A mostly nonpolar protein surface poses a problem of fit: a binder must cover its leucines and aromatic rings closely while satisfying the polar groups among them. The site considered here, on an alpha/beta hydrolase from Burkholderiales, is such a surface, assembled from helices and loops.

The target sequence is: MLGRSLGSALAADLAAQLSAEGRPPALTVLVSAYSSLRELMREVYPWVPTALLRYPLDTASHLPKVGGPVLLLHGERDELIPPSHSQALKGIAPKARLVVVPGAGHNDIHMFEGYRGVLRGALRGE

The starting design, an 83-residue minibinder, is: SRELKRVARDIARDAREIFKSEELYRAVKEIARRVDEGTIPEEHALALLIIAARDLMAETKDPRKLARVERYEAELLRMVLAQ

A model of the two together, with the target as the first chain:
């Protein structure tokens, strides 16, 4: 299972649901993930009313419930979602593998061999 | 995107007219304006609109209101998966 950016929270939620049903994914990959949407939006959009942030999409709340291996991939120079978000997720789920791809940003991470090589290895069972 | 602008307008209208939330209406209208102007990434606008839809779902147990807002969330989630 693979989720990217905002889709990473959806992927984590689905993986947690499947795990609760006794059907954990063989691998869950989260690319350029965020730990808390509320914190991200508050940092980037301080004009957003607090009421709008009551029910966030929250990767951090789902990730501990995910069964099976988890791979976190994040660009070192991601300015849209800082790599500190995946570092925080690693802290919450320490069994997850975290790879920060040197030089990669948010929209170009897929162009890096550091990304492609890690993803290929993980999908093949390493 | 044209679909994103449409869903934003629909959420804003319902927030004001059905759920009587002037605060949410103004917030969603501002999101829609920034999408139109290109001053917010569509990924961030999608995130904020999904949260707005979830806020509306939490405000009611009326099945008809829930069905409307669940449809908006489903449309937004499809756009996320299409990225």
């Amino acid at each position: 299972m693979l989720g990217r950016s905002l889709g990473s929270a959806l992927a984590a939620d689905l993986a947690a649901q499947l795990s609760a049903e006794g059907r954990p994914p063989a691998l869950t990959v989260l690319v350029s993930a965020y730990s808390s949407l509320r914190e991200l939006m508050r940092e980037v959009y301080p004009w957003v009313p607090t009421a709008l942030l009551r029910y966030p999409l929250d990767t951090a709340s789902h990730l501990p419930k995910v069964g099976g291996p988890v791979l976190l991939l994040h660009g070192e120079r991601d300015e849209l979602i800082p790599p500190s978000h995946s570092q925080a997720l690693k802290g919450i789920a320490p069994k997850a593998r975290l790879v920060v791809v040197p030089g990669a940003g948010h929209n170009d991470i897929h162009m890096f061999e550091g990304y492609r090589g890690v993803l290929r290895g993980a999908l093949r069972g390493e | 995107s044209r679909e994103l602008k449409r869903v934003a307008r629909d959420i804003a209208r319902d927030a004001r007219e059905i759920f009587k939330s002037e605060e949410l209406y103004r917030a969603v209208k501002e999101i829609a304006r920034r999408v139109d102007e290109g001053t917010i990434p569509e990924e961030h606008a999608l995130a904020l609109l999904i949260i707005a839809a979830r806020d509306l779902m939490a405000e009611t147990k009326d099945p008809r209101k829930l069905a409307r807002v669940e449809r908006y969330e489903a449309e937004l989630l499809r756009m996320v998966l299409a990225q």

All structures are models, and every statement about binding rests on a computed assessment of the interface, with nothing measured. Each design makes one replacement in the parent, the best design up to that point. Replaced residues belong to the binder, and the residues they touch belong to the target.

The binder's helix 3 runs across the site, with helix 2 and helix 4 making further contacts. R54→H replaces a helix 3 arginine that rests against target L57. The change is predicted to weaken binding. The model yields no reliable placement for this design, so its contacts cannot explain the loss.

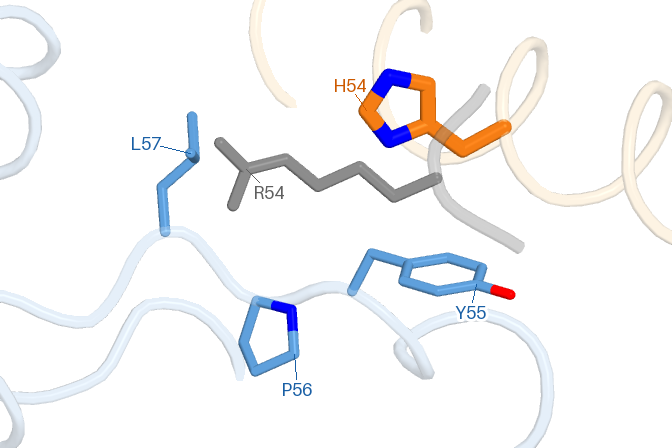
R54→H near target Y55, P56 and L57, with the old side chain gray, the new one orange and target residues blue. Each close-up shows one of several predicted models, with close polar atoms joined by dashes; only those that persist from model to model count as bonds in the text.

Next along the helix, D55→R reverses the charge of an aspartate that forms a salt bridge with the target's own R54. Predicted binding is essentially unchanged, and the parent stays. The arginine lies against target Y55 but brings like charges together, and binder E59 also loses its bridge to target R54. New packing may offset poorer electrostatics.

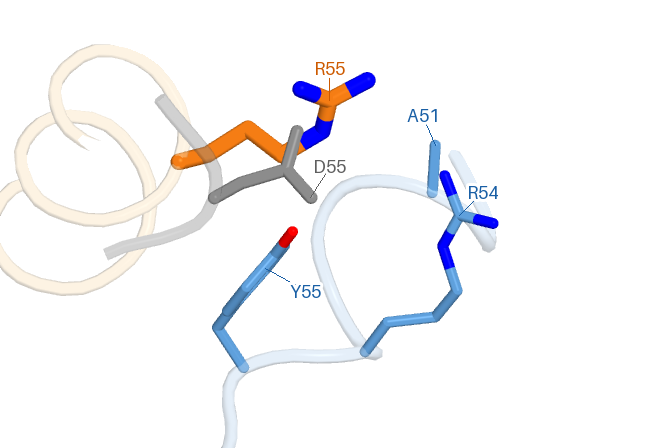
D55→R with target A51, R54 and Y55.

I51→M alters a helix 3 isoleucine set among target L37, L52, L53 and P56. This replacement is predicted to strengthen binding greatly, and the design becomes the parent. Methionine keeps L37, L53 and P56, while binder A52 picks up target L52 and binder R54 gains hydrogen bonds to the backbone of target Y55 and P56. A flexible, unbranched chain probably lets the whole helix seat more closely.

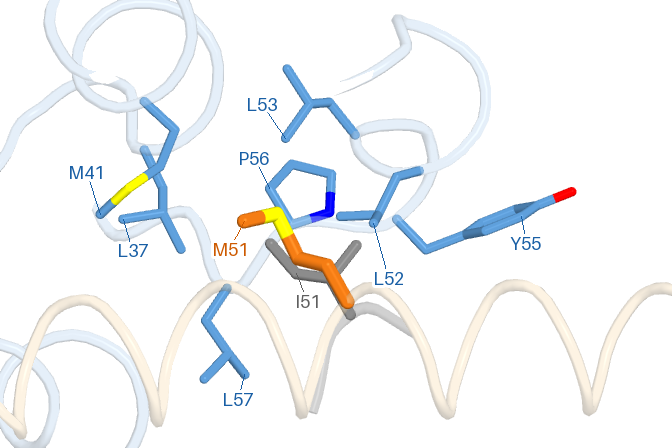
I51→M among target L37, M41, L52, L53, Y55, P56 and L57.

In the loop before helix 3, I40→L exchanges an isoleucine touching target Y45 for its isomer. A large loss of binding is predicted. Leucine still meets Y45, but binder L24 leaves target L52, binder L48 leaves Y45, and binder E43 loses its salt bridge to target R4. The position of the branch may matter to how the loop sets the adjoining helices.

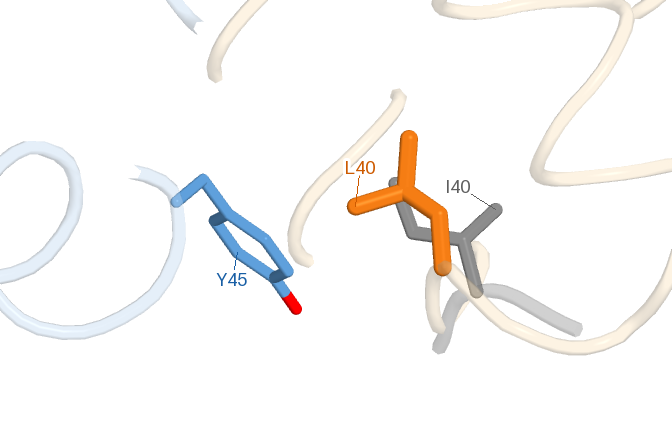
I40→L beside target Y45.

The histidine replaced in H44→Y, early in helix 3, contacts target M41, Y45 and L80 and hydrogen-bonds to Y45. Tyrosine is predicted to weaken binding sharply. It additionally reaches Y34 and L40 and bonds to the L80 backbone, but the bond to Y45 disappears, as do contacts made by binder L48 and A52. The larger ring seems to gain its reach at its neighbors' expense.

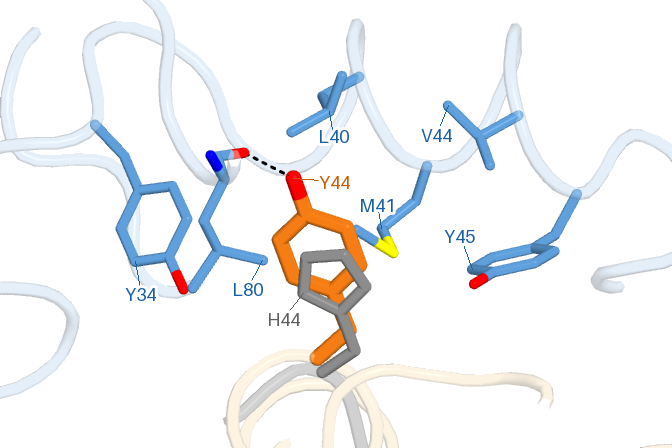
H44→Y with target Y34, L40, M41, V44, Y45 and L80.

On helix 2, A27→Y puts a ring in place of a methyl group that touches target P49. Binding is predicted to weaken. The tyrosine spreads over W47, V48, P49 and L52, while binder A52 loses target L52. Bulk here may hold helix 3 slightly off the surface.

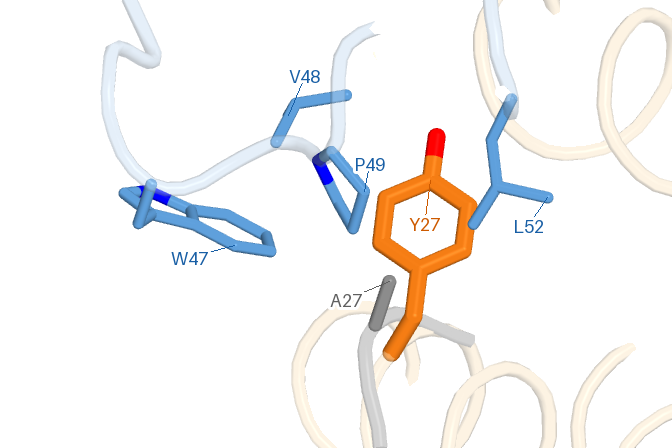
A27→Y against target W47, V48, P49 and L52.

E43→R replaces the helix 3 glutamate that pairs with target R4, hydrogen-bonds to S5 and H106, and lies against L80 and H106. The model predicts much weaker binding. Arginine gives up all of these for a hydrogen bond to N107. A positive donor is probably ill suited to partners that favor a negative acceptor.

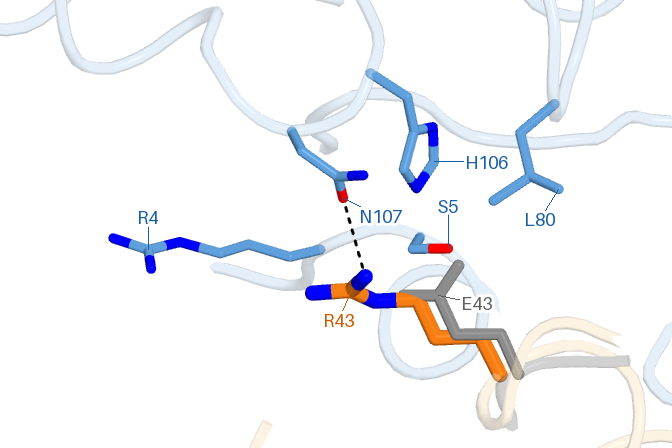
E43→R with target R4, S5, L80, H106 and N107.

In helix 4, L77→E introduces a charge where leucine meets target L10. The replacement is predicted to weaken binding. Glutamate still touches L10, but binder P41 loses target L80, binder E43 its salt bridge, and binder R54 its bond to target Y55. A carboxylate is costly to strip of water, which likely makes it a poor partner for leucine.

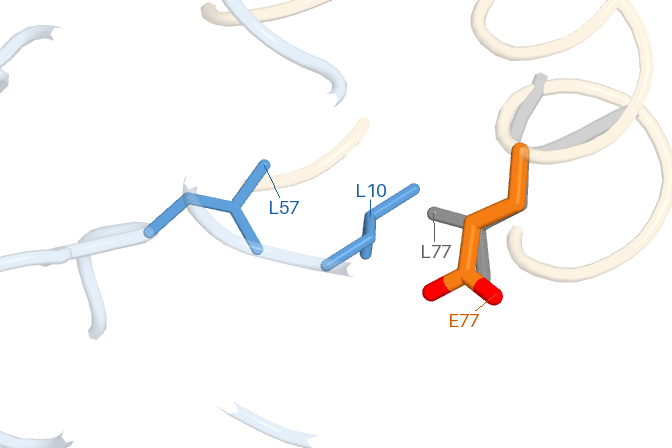
L77→E near target L10 and L57.

R54→Y acts on an arginine that, in this parent, lies along target Y55 and L57 and bonds to the backbone of Y55 and P56. Weaker binding is predicted. Tyrosine preserves the packing but neither hydrogen bond, and binder M51 slips off target P56. A rigid ring apparently cannot present a donor where arginine does.

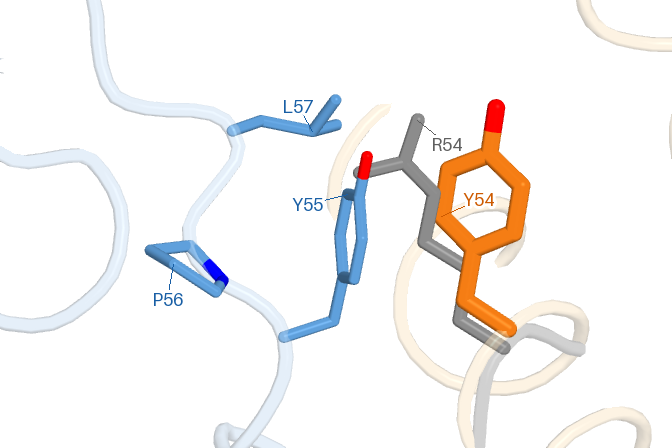
R54→Y with target Y55, P56 and L57.

V80→I lengthens a helix 4 valine that contacts target L6. Predicted binding stays about level, so valine is retained. Isoleucine reaches L10 as well, and binder M51 gains target M41. The position seems to have room for the extra carbon without needing it.

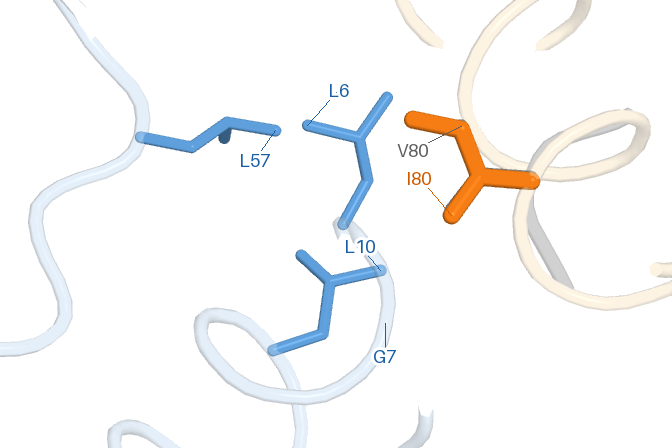
V80→I near target L6, G7, L10 and L57.

With M51→L, a leucine replaces the methionine lying against target L37, L53 and P56. This is predicted to weaken binding severely. Leucine trades L53 for L52, binder R54 loses its bond to target P56, and binder L81 loses target L10. Like the original isoleucine, leucine is branched and shorter than methionine, which suggests that shape matters here beyond hydrophobicity.

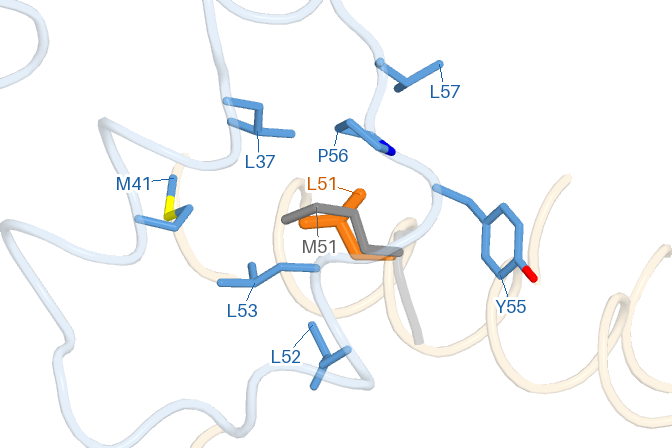
M51→L among target L37, M41, L52, L53, Y55, P56 and L57.

R54→L puts a purely nonpolar side chain in place of the arginine that bonds to the backbone of target Y55 and P56. Predicted binding falls steeply. Contact with Y55 and L57 survives, but the hydrogen bonds go, binder M51 loses target P56, and binder L81 loses target L10. With histidine and tyrosine also falling short, arginine's combination of length and a polar tip appears important.

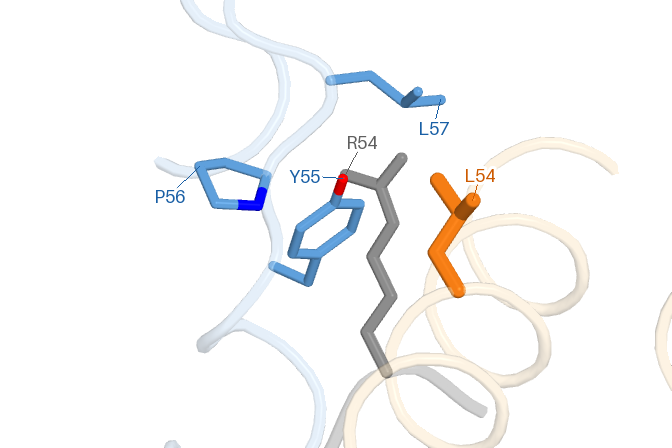
R54→L with target Y55, P56 and L57.

On helix 2, E30→F replaces a glutamate resting on target W47. The design is predicted to bind far more weakly. Phenylalanine touches W47 too, but binder R34 no longer does, and binder A52 and R54 each lose an interaction. One helical turn from R34, the glutamate may help hold that arginine against the tryptophan.

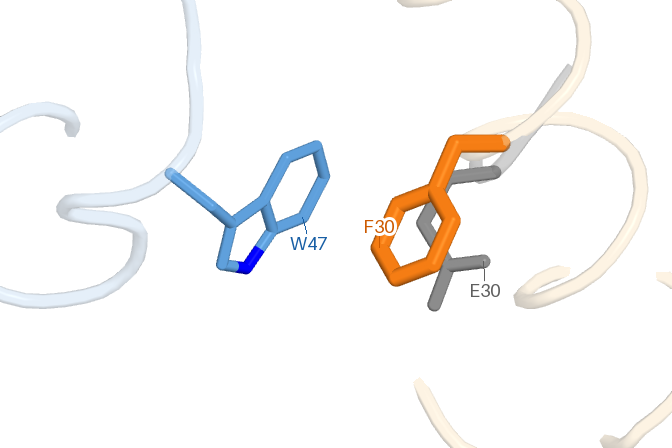
E30→F beside target W47.

Its neighbor is enlarged in I31→W, where the isoleucine only grazes target W47 and L52. Here the prediction is a marked weakening of binding. Tryptophan contacts W47 and V48, and binder L46 gains target L6, but binder A27 loses target P49, binder L48 loses target V48, and binder E43 loses its salt bridge. The indole probably displaces contacts already in place.

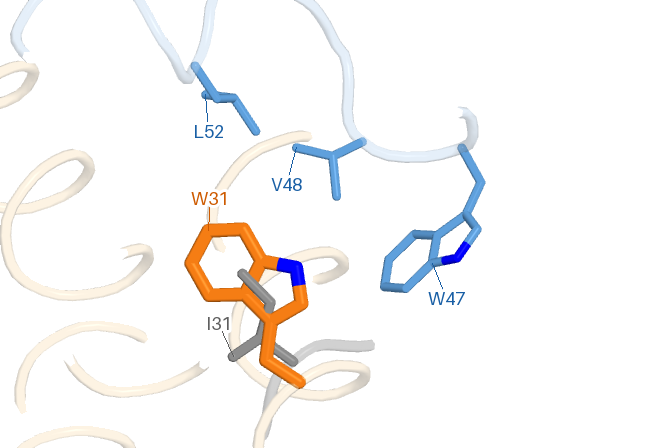
I31→W with target W47, V48 and L52.

M51→F places an aromatic ring where methionine meets target L37, L53 and P56. It is predicted to weaken binding. The ring adds L52 and L57, and binder E43 gains target L6, but E43 loses its salt bridge and binder R54 its bond to target Y55. Of the side chains tried here, methionine seems best able to fill the space without disturbing polar contacts.

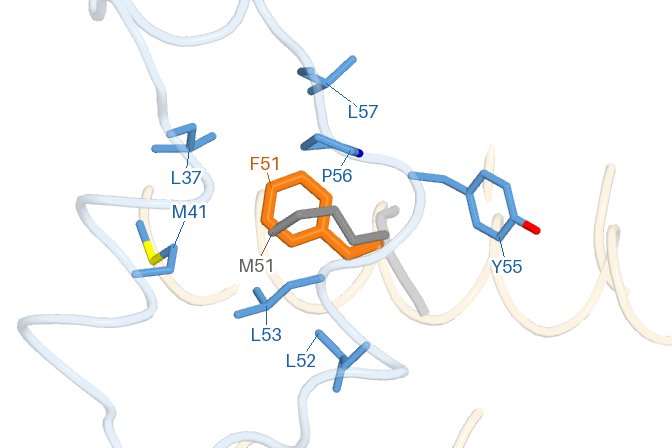
M51→F among target L37, M41, L52, L53, Y55, P56 and L57.

V80→G removes the side chain that touches target L6. Binding is predicted to suffer. Glycine scarcely reaches L6, binder A47 loses that leucine too, and binder R54 loses its bond to target Y55. Valine and isoleucine both supply a nonpolar surface that glycine lacks, and glycine may also loosen the helix.

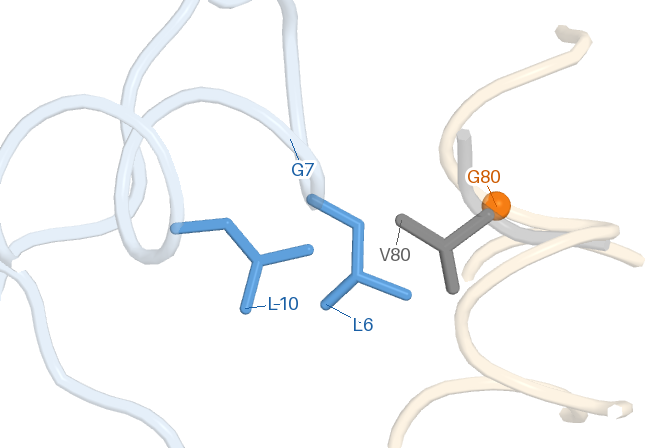
V80→G near target L6, G7 and L10.

D55→K replaces the aspartate paired with target R54. Lysine is predicted to strengthen binding, and this design becomes the parent. It lies against target A51 and Y55, and binder M51 gains target M41, although binder R54 loses its bond to the Y55 backbone. Since arginine brought no gain, positive charge alone is an unlikely cause. Lysine's slender chain may pack well while keeping its charge clear of target R54.

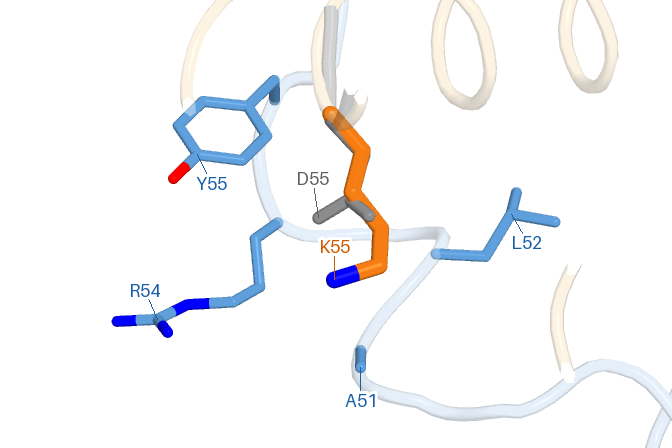
D55→K with target A51, L52, R54 and Y55.

R34→T shortens the helix 2 arginine that lies against target W47. A large drop in binding is predicted. Threonine makes no lasting contact with the target. It is probably too short to reach the indole, which arginine can engage through its aliphatic stem or a cation–π interaction.

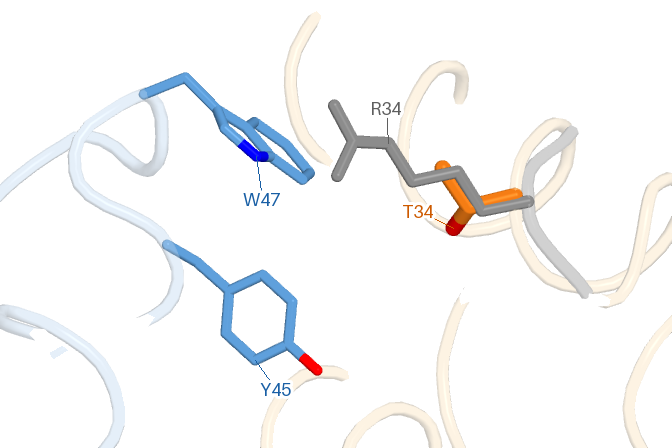
R34→T near target Y45 and W47.

In helix 3, L48→V trims a leucine that contacts target M41, Y45 and V48. The replacement is predicted to weaken binding substantially. Valine only brushes M41 and L52. Binder K55 gains target L52, but binder A52 loses it and binder R54 loses its bond to target P56. The shorter chain likely leaves a gap in the middle of the interface.

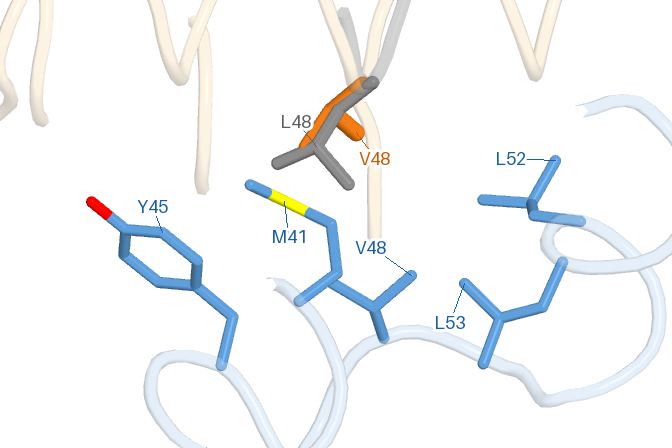
L48→V with target M41, Y45, V48, L52 and L53.

The best design overall carries I51→M and D55→K. Its interface is modelled with confidence, and it is predicted to bind far more strongly than the starting design.

Its sequence is: SRELKRVARDIARDAREIFKSEELYRAVKEIARRVDEGTIPEEHALALLIMAARKLMAETKDPRKLARVERYEAELLRMVLAQ

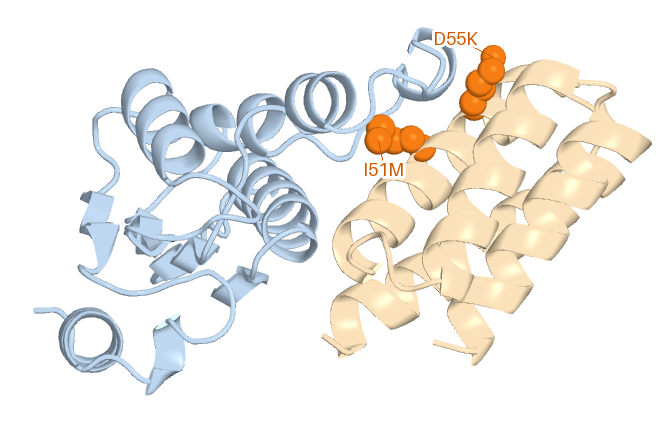
The final complex, with the target pale blue, the binder pale orange and the side chains that differ from the start as orange spheres.

The predictions favor a binder whose helix 3 carries the interface with closely fitted side chains. Position 51 suits flexible methionine against target L37, M41, L53 and P56, and position 48 needs leucine's reach. Polar residues flank this core: glutamate at 43 for target S5 and H106, histidine at 44 for target Y45, and arginine at 54 for the target backbone at P56. At 55, lysine packing is preferred to the original salt bridge.

Around that helix, the models favor E30 and R34 against target W47, modest side chains at 27 and 31, isoleucine at 40, and nonpolar residues at 77 and 80 facing target L10 and L6. They argue against new aromatic bulk, branching at 51, shortening at 34, 48 or 80, positive charge at 43 and negative charge at 77. On this surface, extra contacts made by one side chain often come at the cost of those its neighbors already make.